The starting design is a 71-residue minibinder against the flagellar protein FlbD from Ligilactobacillus.

Target sequence: MIELTAWSGEKFYLNPDMIVRIDERPDTVITLTDGTPIVVKDTAKEAVEKITAYRRLVFSGLLDANATEDDYKSSENDRELGENG

Starting binder: PPLPKFKALDPNYEVFDPYPLPDLNGNPMYVIRLRKGDKIFAAAGKVDGDYLIARFIDENGRLREIILKRQ

Predicted starting complex, target first:
Amino acid sequence: MIELTAWSGEKFYLNPDMIVRIDERPDTVITLTDGTPIVVKDTAKEAVEKITAYRRLVFSGLLDANATEDDYKSSENDRELGENG
Amino acid sequence: PPLPKFKALDPNYEVFDPYPLPDLNGNPMYVIRLRKGDKIFAAAGKVDGDYLIARFIDENGRLREIILKRQ
């Protein structure tokens, strides 16, 4: 989830995987996959930066989970190489 | 062509400053301002016949739908 600010100032959270496009003309309008438009105070650049940061975090977590899962499976099978070996 | 004018069906909201922002499919979409008392919101939505079906985040942070009629 990313945090955005509604045009009126209220904060809300959005799943960025639902975003199809962001327009700024001059208002920032985020269009969701179902066609719903939402007007936000964030600039398009700010929104893109938040989405990018979210996706970097998710990809890092997936890579770390896979590495941890591999280490954990290695740890579970022979892991526990400390416990079993 | 001149910009369309809209009036909200909910009489608590005054509509002003509409401008077009076409969607990915080329359908007409508009951004509008809504005034309710001393608060101003920005909504966006798609035209369906004589109506604009718009959404905005209200003063409580909730996504709200508002229906506007083309004048």
């Amino acid at each position: 989830m990313i945090e955005l600010t509604a045009w009126s100032g209220e904060k809300f959270y959005l799943n960025p995987d639902m975003i199809v496009r962001i327009d700024e003309r001059p208002d920032t309008v985020i269009t969701l996959t179902d066609g719903t438009p939402i007007v936000v105070k964030d600039t398009a650049k700010e929104a893109v930066e938040k989405i990018t940061a979210y996706r970097r975090l998710v990809f890092s977590g997936l890579l770390d989970a896979n590495a941890t899962e591999d280490d954990y499976k290695s740890s579970e099978n022979d892991r526990e190489l400390g416990e079993n070996g | 062509p001149p910009l369309p004018k809209f009036k909200a069906l909910d009489p608590n909201y005054e509509v002003f400053d509409p401008y077009p922002l076409p969607d990915l499919n080329g359908n007409p979409m508009y951004v509008i301002r809504l005034r309710k008392g001393d608060k101003i919101f920005a909504a966006a939505g798609k035209v369906d016949g004589d109506y604009l079906i718009a959404r905005f985040i209200d003063e409580n942070g909730r996504l709200r739908e508002i229906i506007l009629k083309r004048q």

The binder lays several strands against FlbD. Its Arg33 and Ala42 meet the target's Trp7, with Arg33 also forming a salt bridge to the target's Asp27. Its Met29 and Ala44 rest on the target's Pro37, and its Ile57 sits against the target's Ala6, Phe12 and Ile38. A binder loop carrying Tyr19, Leu21 and Leu24 covers the target's stretch from Arg21 to Val29.

All structures and outcomes here are computed, not measured. Each mutant is built on the current lead, the best design so far, and compared with it.

## Positions 33 and 42

How does Arg33Asp + Ala42Leu stack up against the starting design? Far behind it in predicted binding. No reliable pose emerges. Aspartate puts a negative charge where arginine paired with the target's Asp27, and leucine may crowd the target's Trp7 and Val39. Either could be responsible.

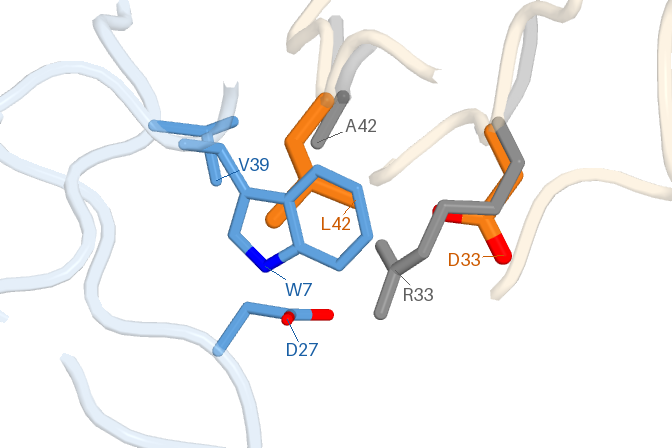
Arg33Asp + Ala42Leu overlaid on the earlier pose near Trp7, Asp27 and Val39, with old side chains gray, new ones orange and target residues blue. The close-ups each come from a single predicted structure, whose polar contacts are dashed; the discussion ignores those that don't recur across predictions.

## Position 41

Should we worry that Phe41Tyr might hurt binding? No, it is predicted to leave binding about level. Either ring lies against the target's Ser8, and the added hydroxyl finds no hydrogen bond across the interface. Phenylalanine stays.

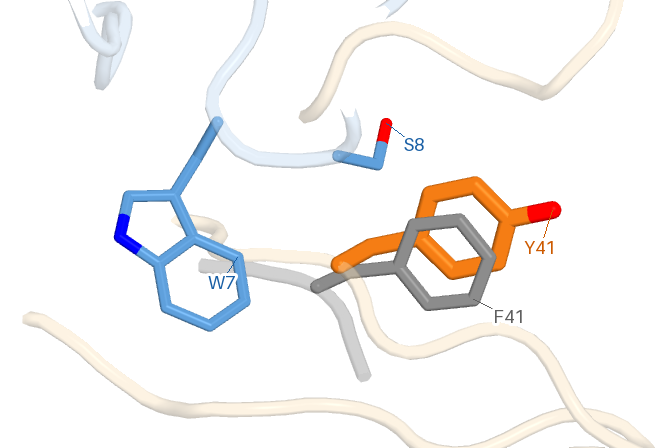
Phe41Tyr beside the target's Trp7 and Ser8.

## Position 55

Could Arg55Tyr strengthen binding? Yes, the prediction improves. Arginine only grazes the target's Thr36 and Pro37, whereas tyrosine settles onto both, probably because a flat aromatic ring suits a proline surface. The binder's Leu63 also picks up the target's Ile38, although its Tyr19 and Leu21 let go of the target's Arg25. This becomes the current lead.

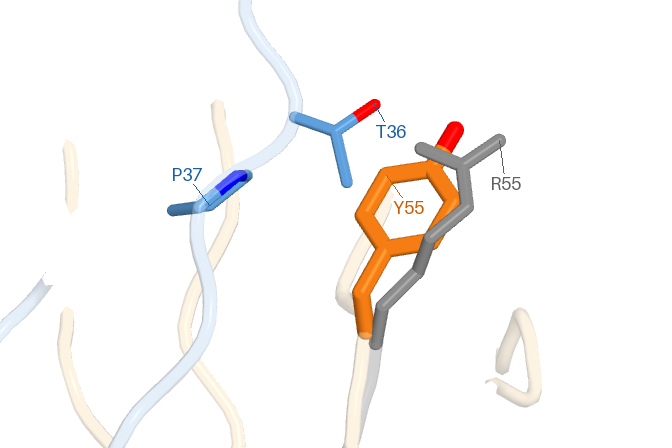
Arg55Tyr beside the target's Thr36 and Pro37.

## Positions 33 and 42 again

What impact does Arg33Met + Ala42Ser have on binding? A negative one, by prediction. Methionine still touches the target's Trp7 but cannot form the salt bridge to its Asp27. Serine keeps alanine's contacts while bringing a hydroxyl into greasy surroundings. Both are plausible costs.

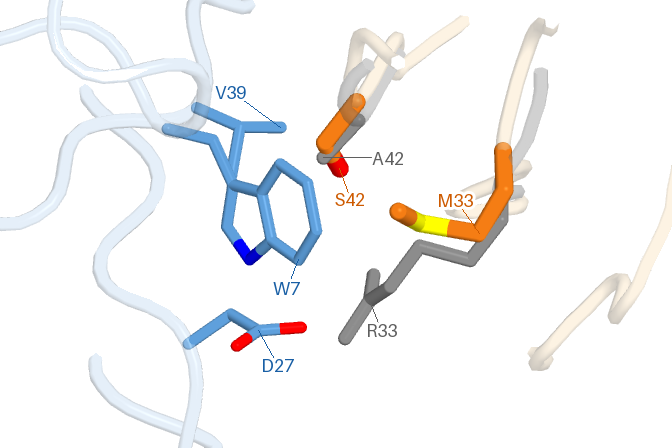
Arg33Met + Ala42Ser near the target's Trp7, Asp27 and Val39.

## Positions 42 and 58

What is the binding outcome of Ala42Ile + Asp58Thr? A predicted reduction. Isoleucine still meets the target's Trp7 and Val39, but the binder's Arg33 and Ile40 both lose that tryptophan, which suggests crowding. Position 58 only brushes the target's Glu10 either way, though its share cannot be separated out.

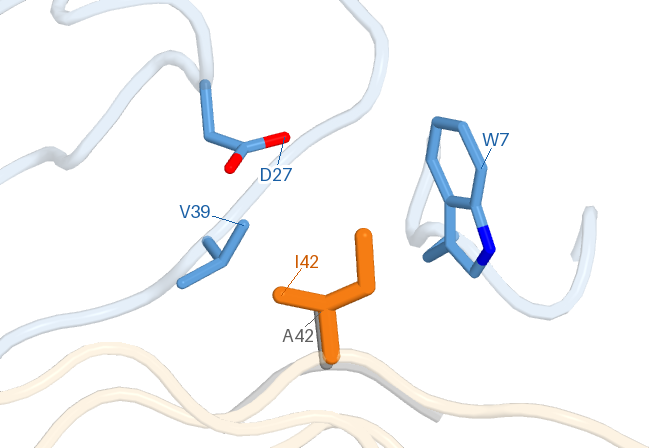
Ala42Ile near the target's Trp7, Asp27 and Val39.

## Positions 43, 44 and 46

Where does Ala43Val + Ala44Arg + Lys46Glu land relative to the current lead? Far behind in the model, which cannot place the binder with confidence. Ala44 rested on the target's Pro37, while Ala43 and Lys46 lightly touched its Val39 and Gly35, respectively. Added bulk and altered charge could each disturb this strand.

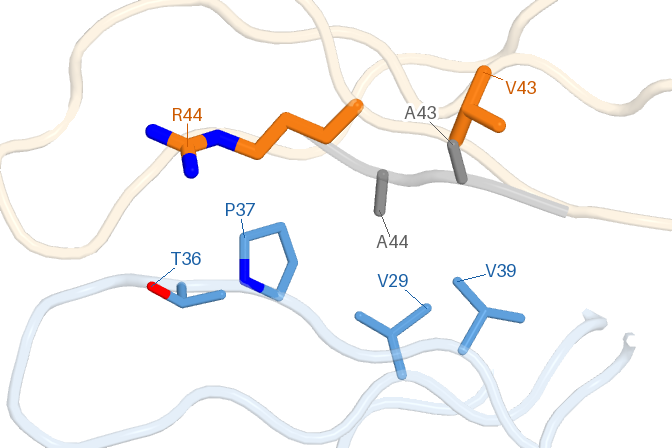
Ala43Val + Ala44Arg near the target's Val29, Thr36, Pro37 and Val39.

## Positions 59 and 61

Is Glu59Ala + Gly61Ala a risk to binding? No, it is expected to enhance it. The contacts do not show why: position 59 still skims the target's Glu10, and position 61 its Glu10, Lys11 and Phe12. Removing an acid near that glutamate may ease repulsion, or replacing glycine may steady the backbone. Both mutations are carried forward.

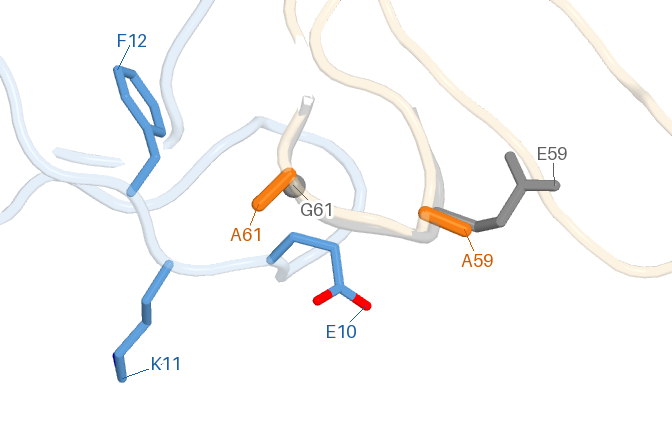
Glu59Ala + Gly61Ala beside the target's Glu10, Lys11 and Phe12.

## Positions 21 and 63

Might Leu21Ala + Leu63Tyr boost binding? No, predicted binding falls sharply. Tyr63 keeps the target's Ile38 and adds contact with its Thr36 and a hydrogen bond to its Pro37 backbone. But Ala21 gives up the target's Val29, and the binder's Tyr19 no longer packs against the target's Asp27. A loosened loop may outweigh the gains, though the tyrosine could also be a poor fit.

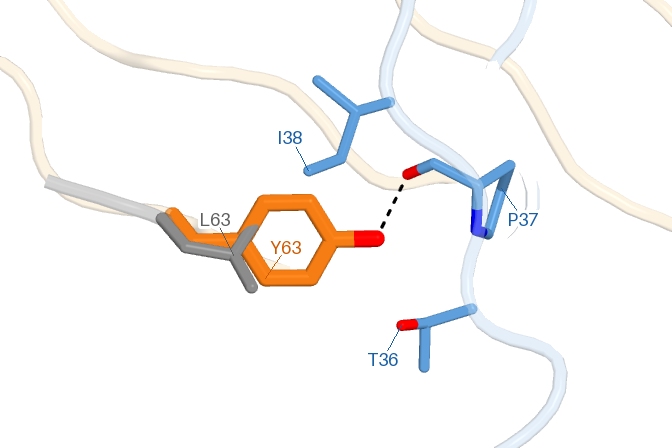
Leu63Tyr beside the target's Thr36, Pro37 and Ile38.

## Positions 22 and 41

How would you describe the effect of Pro22Thr + Phe41Tyr? Negligible, according to the model. Threonine drops proline's contact with the target's Arg25, while the binder's Tyr19 regains that residue, perhaps compensating. Tyr41 again sits on the target's Ser8. Neither mutation is kept.

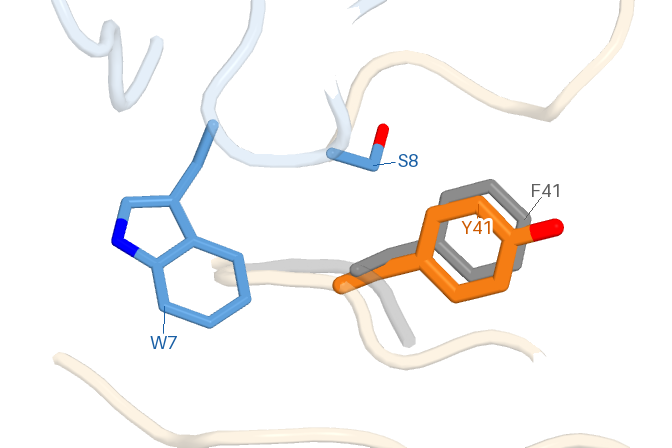
Phe41Tyr near the target's Trp7 and Ser8.

## Position 24

What does Leu24Ala do to binding? The prediction shows no meaningful shift. Alanine cannot reach the target's Arg21, and the binder's Tyr19 loses some of its hold on the target's Asp27. These contacts seem dispensable here, but with nothing gained, leucine stays.

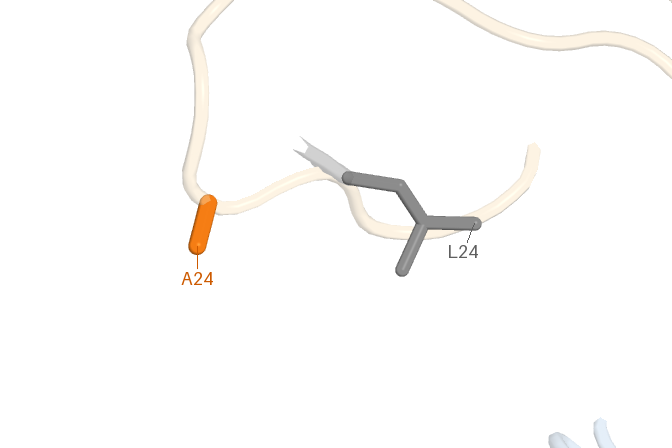
Leu24Ala with the old binder overlaid on the new pose and no target residue close enough to draw.

## Positions 40 and 67

How does Ile40Pro + Ile67Thr compare with the current lead? Roughly level in predicted binding. Proline takes over isoleucine's contact with the target's Trp7, and position 67 has no lasting contact with the target in either form. The current lead is unchanged.

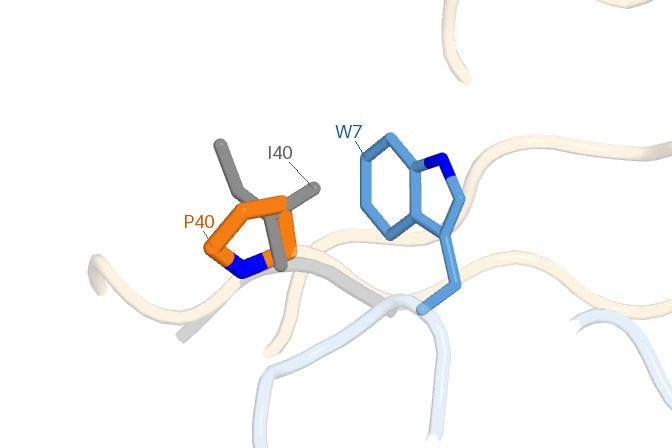
Ile40Pro beside the target's Trp7.

## Positions 33, 44 and 61

Should Arg33Leu + Ala44Phe + Ala61His worry us? Yes, binding is predicted to worsen greatly. There is no dependable pose to inspect. Leucine removes the charge facing the target's Asp27, phenylalanine may be too large against its Pro37, and histidine adds bulk near its Phe12. No single culprit can be named.

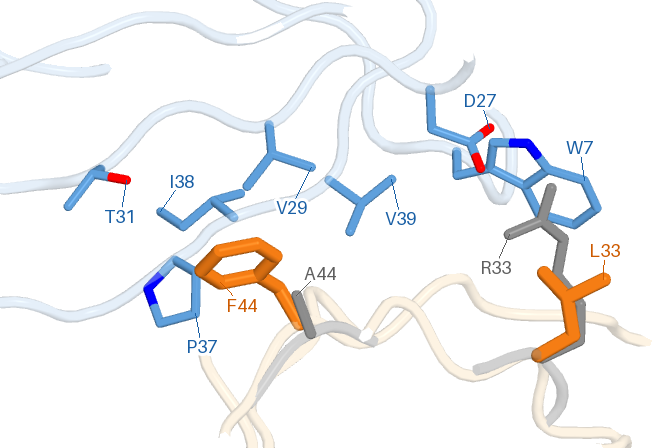
Arg33Leu + Ala44Phe overlaid on the earlier pose near the target's Trp7, Asp27 and Pro37.

## Positions 43, 44 and 61

Could Ala43Leu + Ala44Asp + Ala61Ser tighten binding? No, the computed result is far worse. Again the binder finds no convincing placement. Aspartate would press a charge against the target's nonpolar Pro37, and leucine needs more room near its Val39. Serine is a milder change, but its part is unknown.

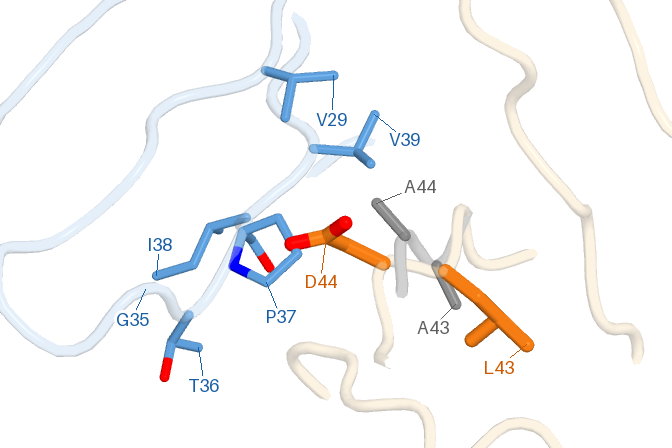
Ala43Leu + Ala44Asp overlaid on the earlier pose near the target's Pro37, Ile38 and Val39.

## Glycine at 42

What is the impact of Ala42Gly? Negligible, the model suggests. Without the methyl group, this position only just reaches the target's Trp7 and Val39, so that packing apparently contributes little. Alanine remains in the current lead.

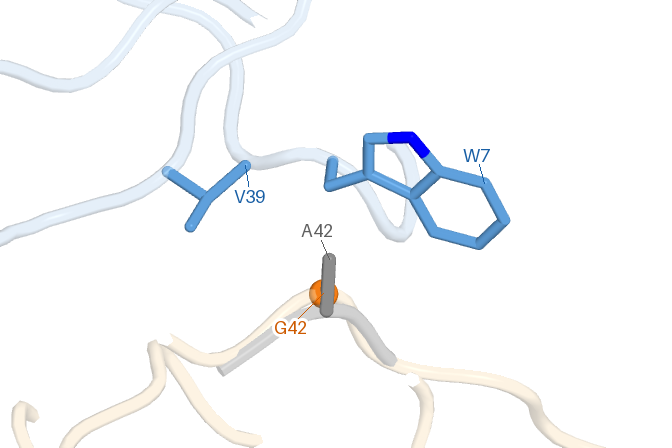
Ala42Gly beside the target's Trp7 and Val39.

## Valine at 42

What is the outcome of Ala42Val? A reduction in predicted binding. Valine touches the target's Trp7 and Val39, but the binder's Arg33 loses the tryptophan, as it did with isoleucine here. This mutation comes alone, making it firmer evidence that the position has little spare room.

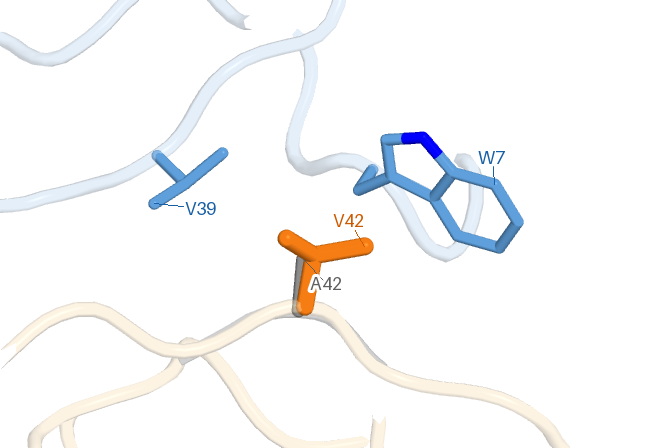
Ala42Val beside the target's Trp7 and Val39.

## Positions 40, 41 and 42

How does Ile40Pro + Phe41Tyr + Ala42Gly measure up? Ahead of the current lead, by prediction. Pro40 keeps the target's Trp7, Tyr41 keeps its Ser8, and Gly42 eases away from its Trp7 and Val39. Each appeared earlier in a neutral mutant, and no new contact explains the gain. Together they may let the strand sit more comfortably. All three are carried forward.

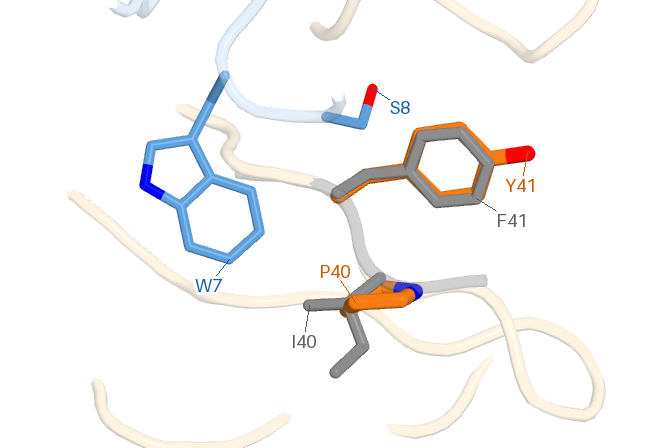
Ile40Pro + Phe41Tyr beside the target's Trp7 and Ser8.

## Position 21

Is there reason to fear Leu21Phe? No, it is predicted to improve binding. In the current lead, leucine reaches only the target's Val29, while phenylalanine spans its Asp23, Arg25 and Val29. The binder's Pro22 trades packing against the target's Arg25 for a backbone hydrogen bond, and its Val31 gains the target's Asp27. The broader ring seems to seat the loop better, and it is kept.

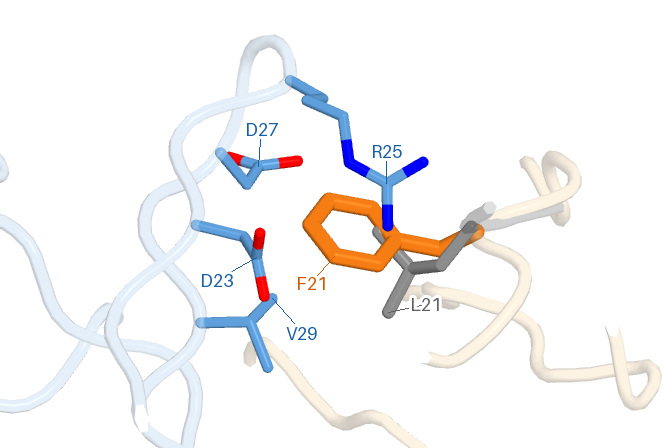
Leu21Phe among the target's Asp23, Arg25, Asp27 and Val29.

## Position 43

Could Ala43Ile boost binding? No, the model predicts a large loss. Isoleucine still hardly touches the target's Val39, while the binder's Tyr55 loses the target's Pro37 and its Ile57 loses the target's Ile38. The bulk probably displaces the neighboring strand, which may also help explain the earlier mutants with valine or leucine here.

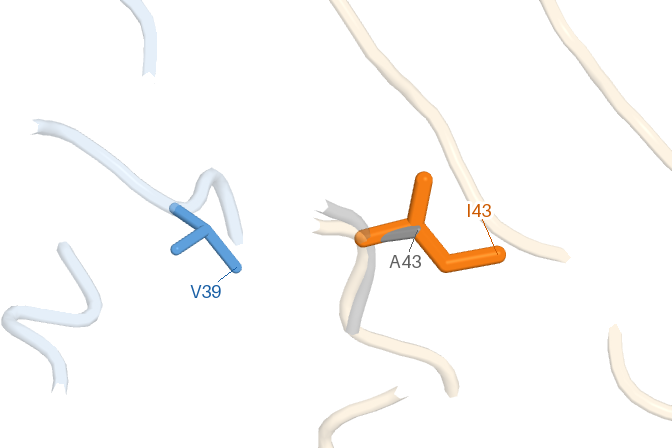
Ala43Ile beside the target's Val39.

## What FlbD wants from a binder

The best design carries Leu21Phe + Ile40Pro + Phe41Tyr + Ala42Gly + Arg55Tyr + Glu59Ala + Gly61Ala. It is predicted to bind far better than the start, with a confidently modelled interface.

Final binder: PPLPKFKALDPNYEVFDPYPFPDLNGNPMYVIRLRKGDKPYGAAGKVDGDYLIAYFIDANARLREIILKRQ

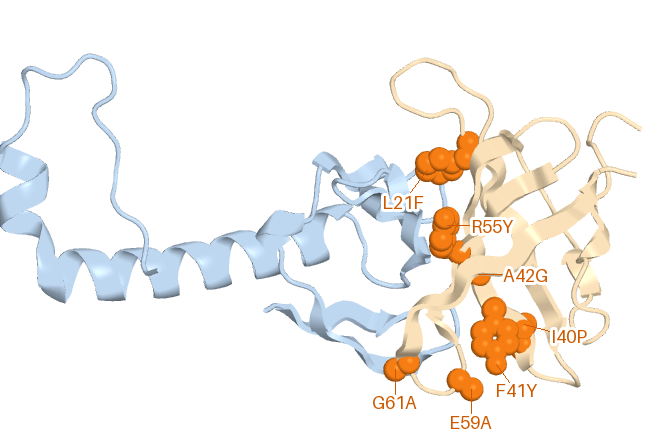
The final complex, with the target pale blue, the binder pale orange and side chains that differ from the start as orange spheres.

The predictions favor aromatic rings at two binder positions: Phe21 over the target's Asp23, Arg25 and Val29, and Tyr55 on its Thr36 and Pro37. The binder's nonpolar Met29, Ala44, Ile57 and Leu63 cover the target's Pro37, Ile38 and Phe12. Polar links join the binder's Tyr19, Lys39 and Lys46 to the target's Asp27, Glu10 and Gly35 backbone, respectively.

Around the target's Trp7 and Ser8, the model prefers Pro40, Tyr41 and Gly42 as a set. Arg33 looks worth keeping against that tryptophan, though it is never changed alone and its salt bridge is absent from the final model. Alanines at binder positions 59 and 61 are favored as a pair, while Leu24 appears optional.

Above all, the predictions argue against bulk at binder positions 42 and 43. Large or charged residues at 44 also look risky, although that evidence comes only from combined mutations.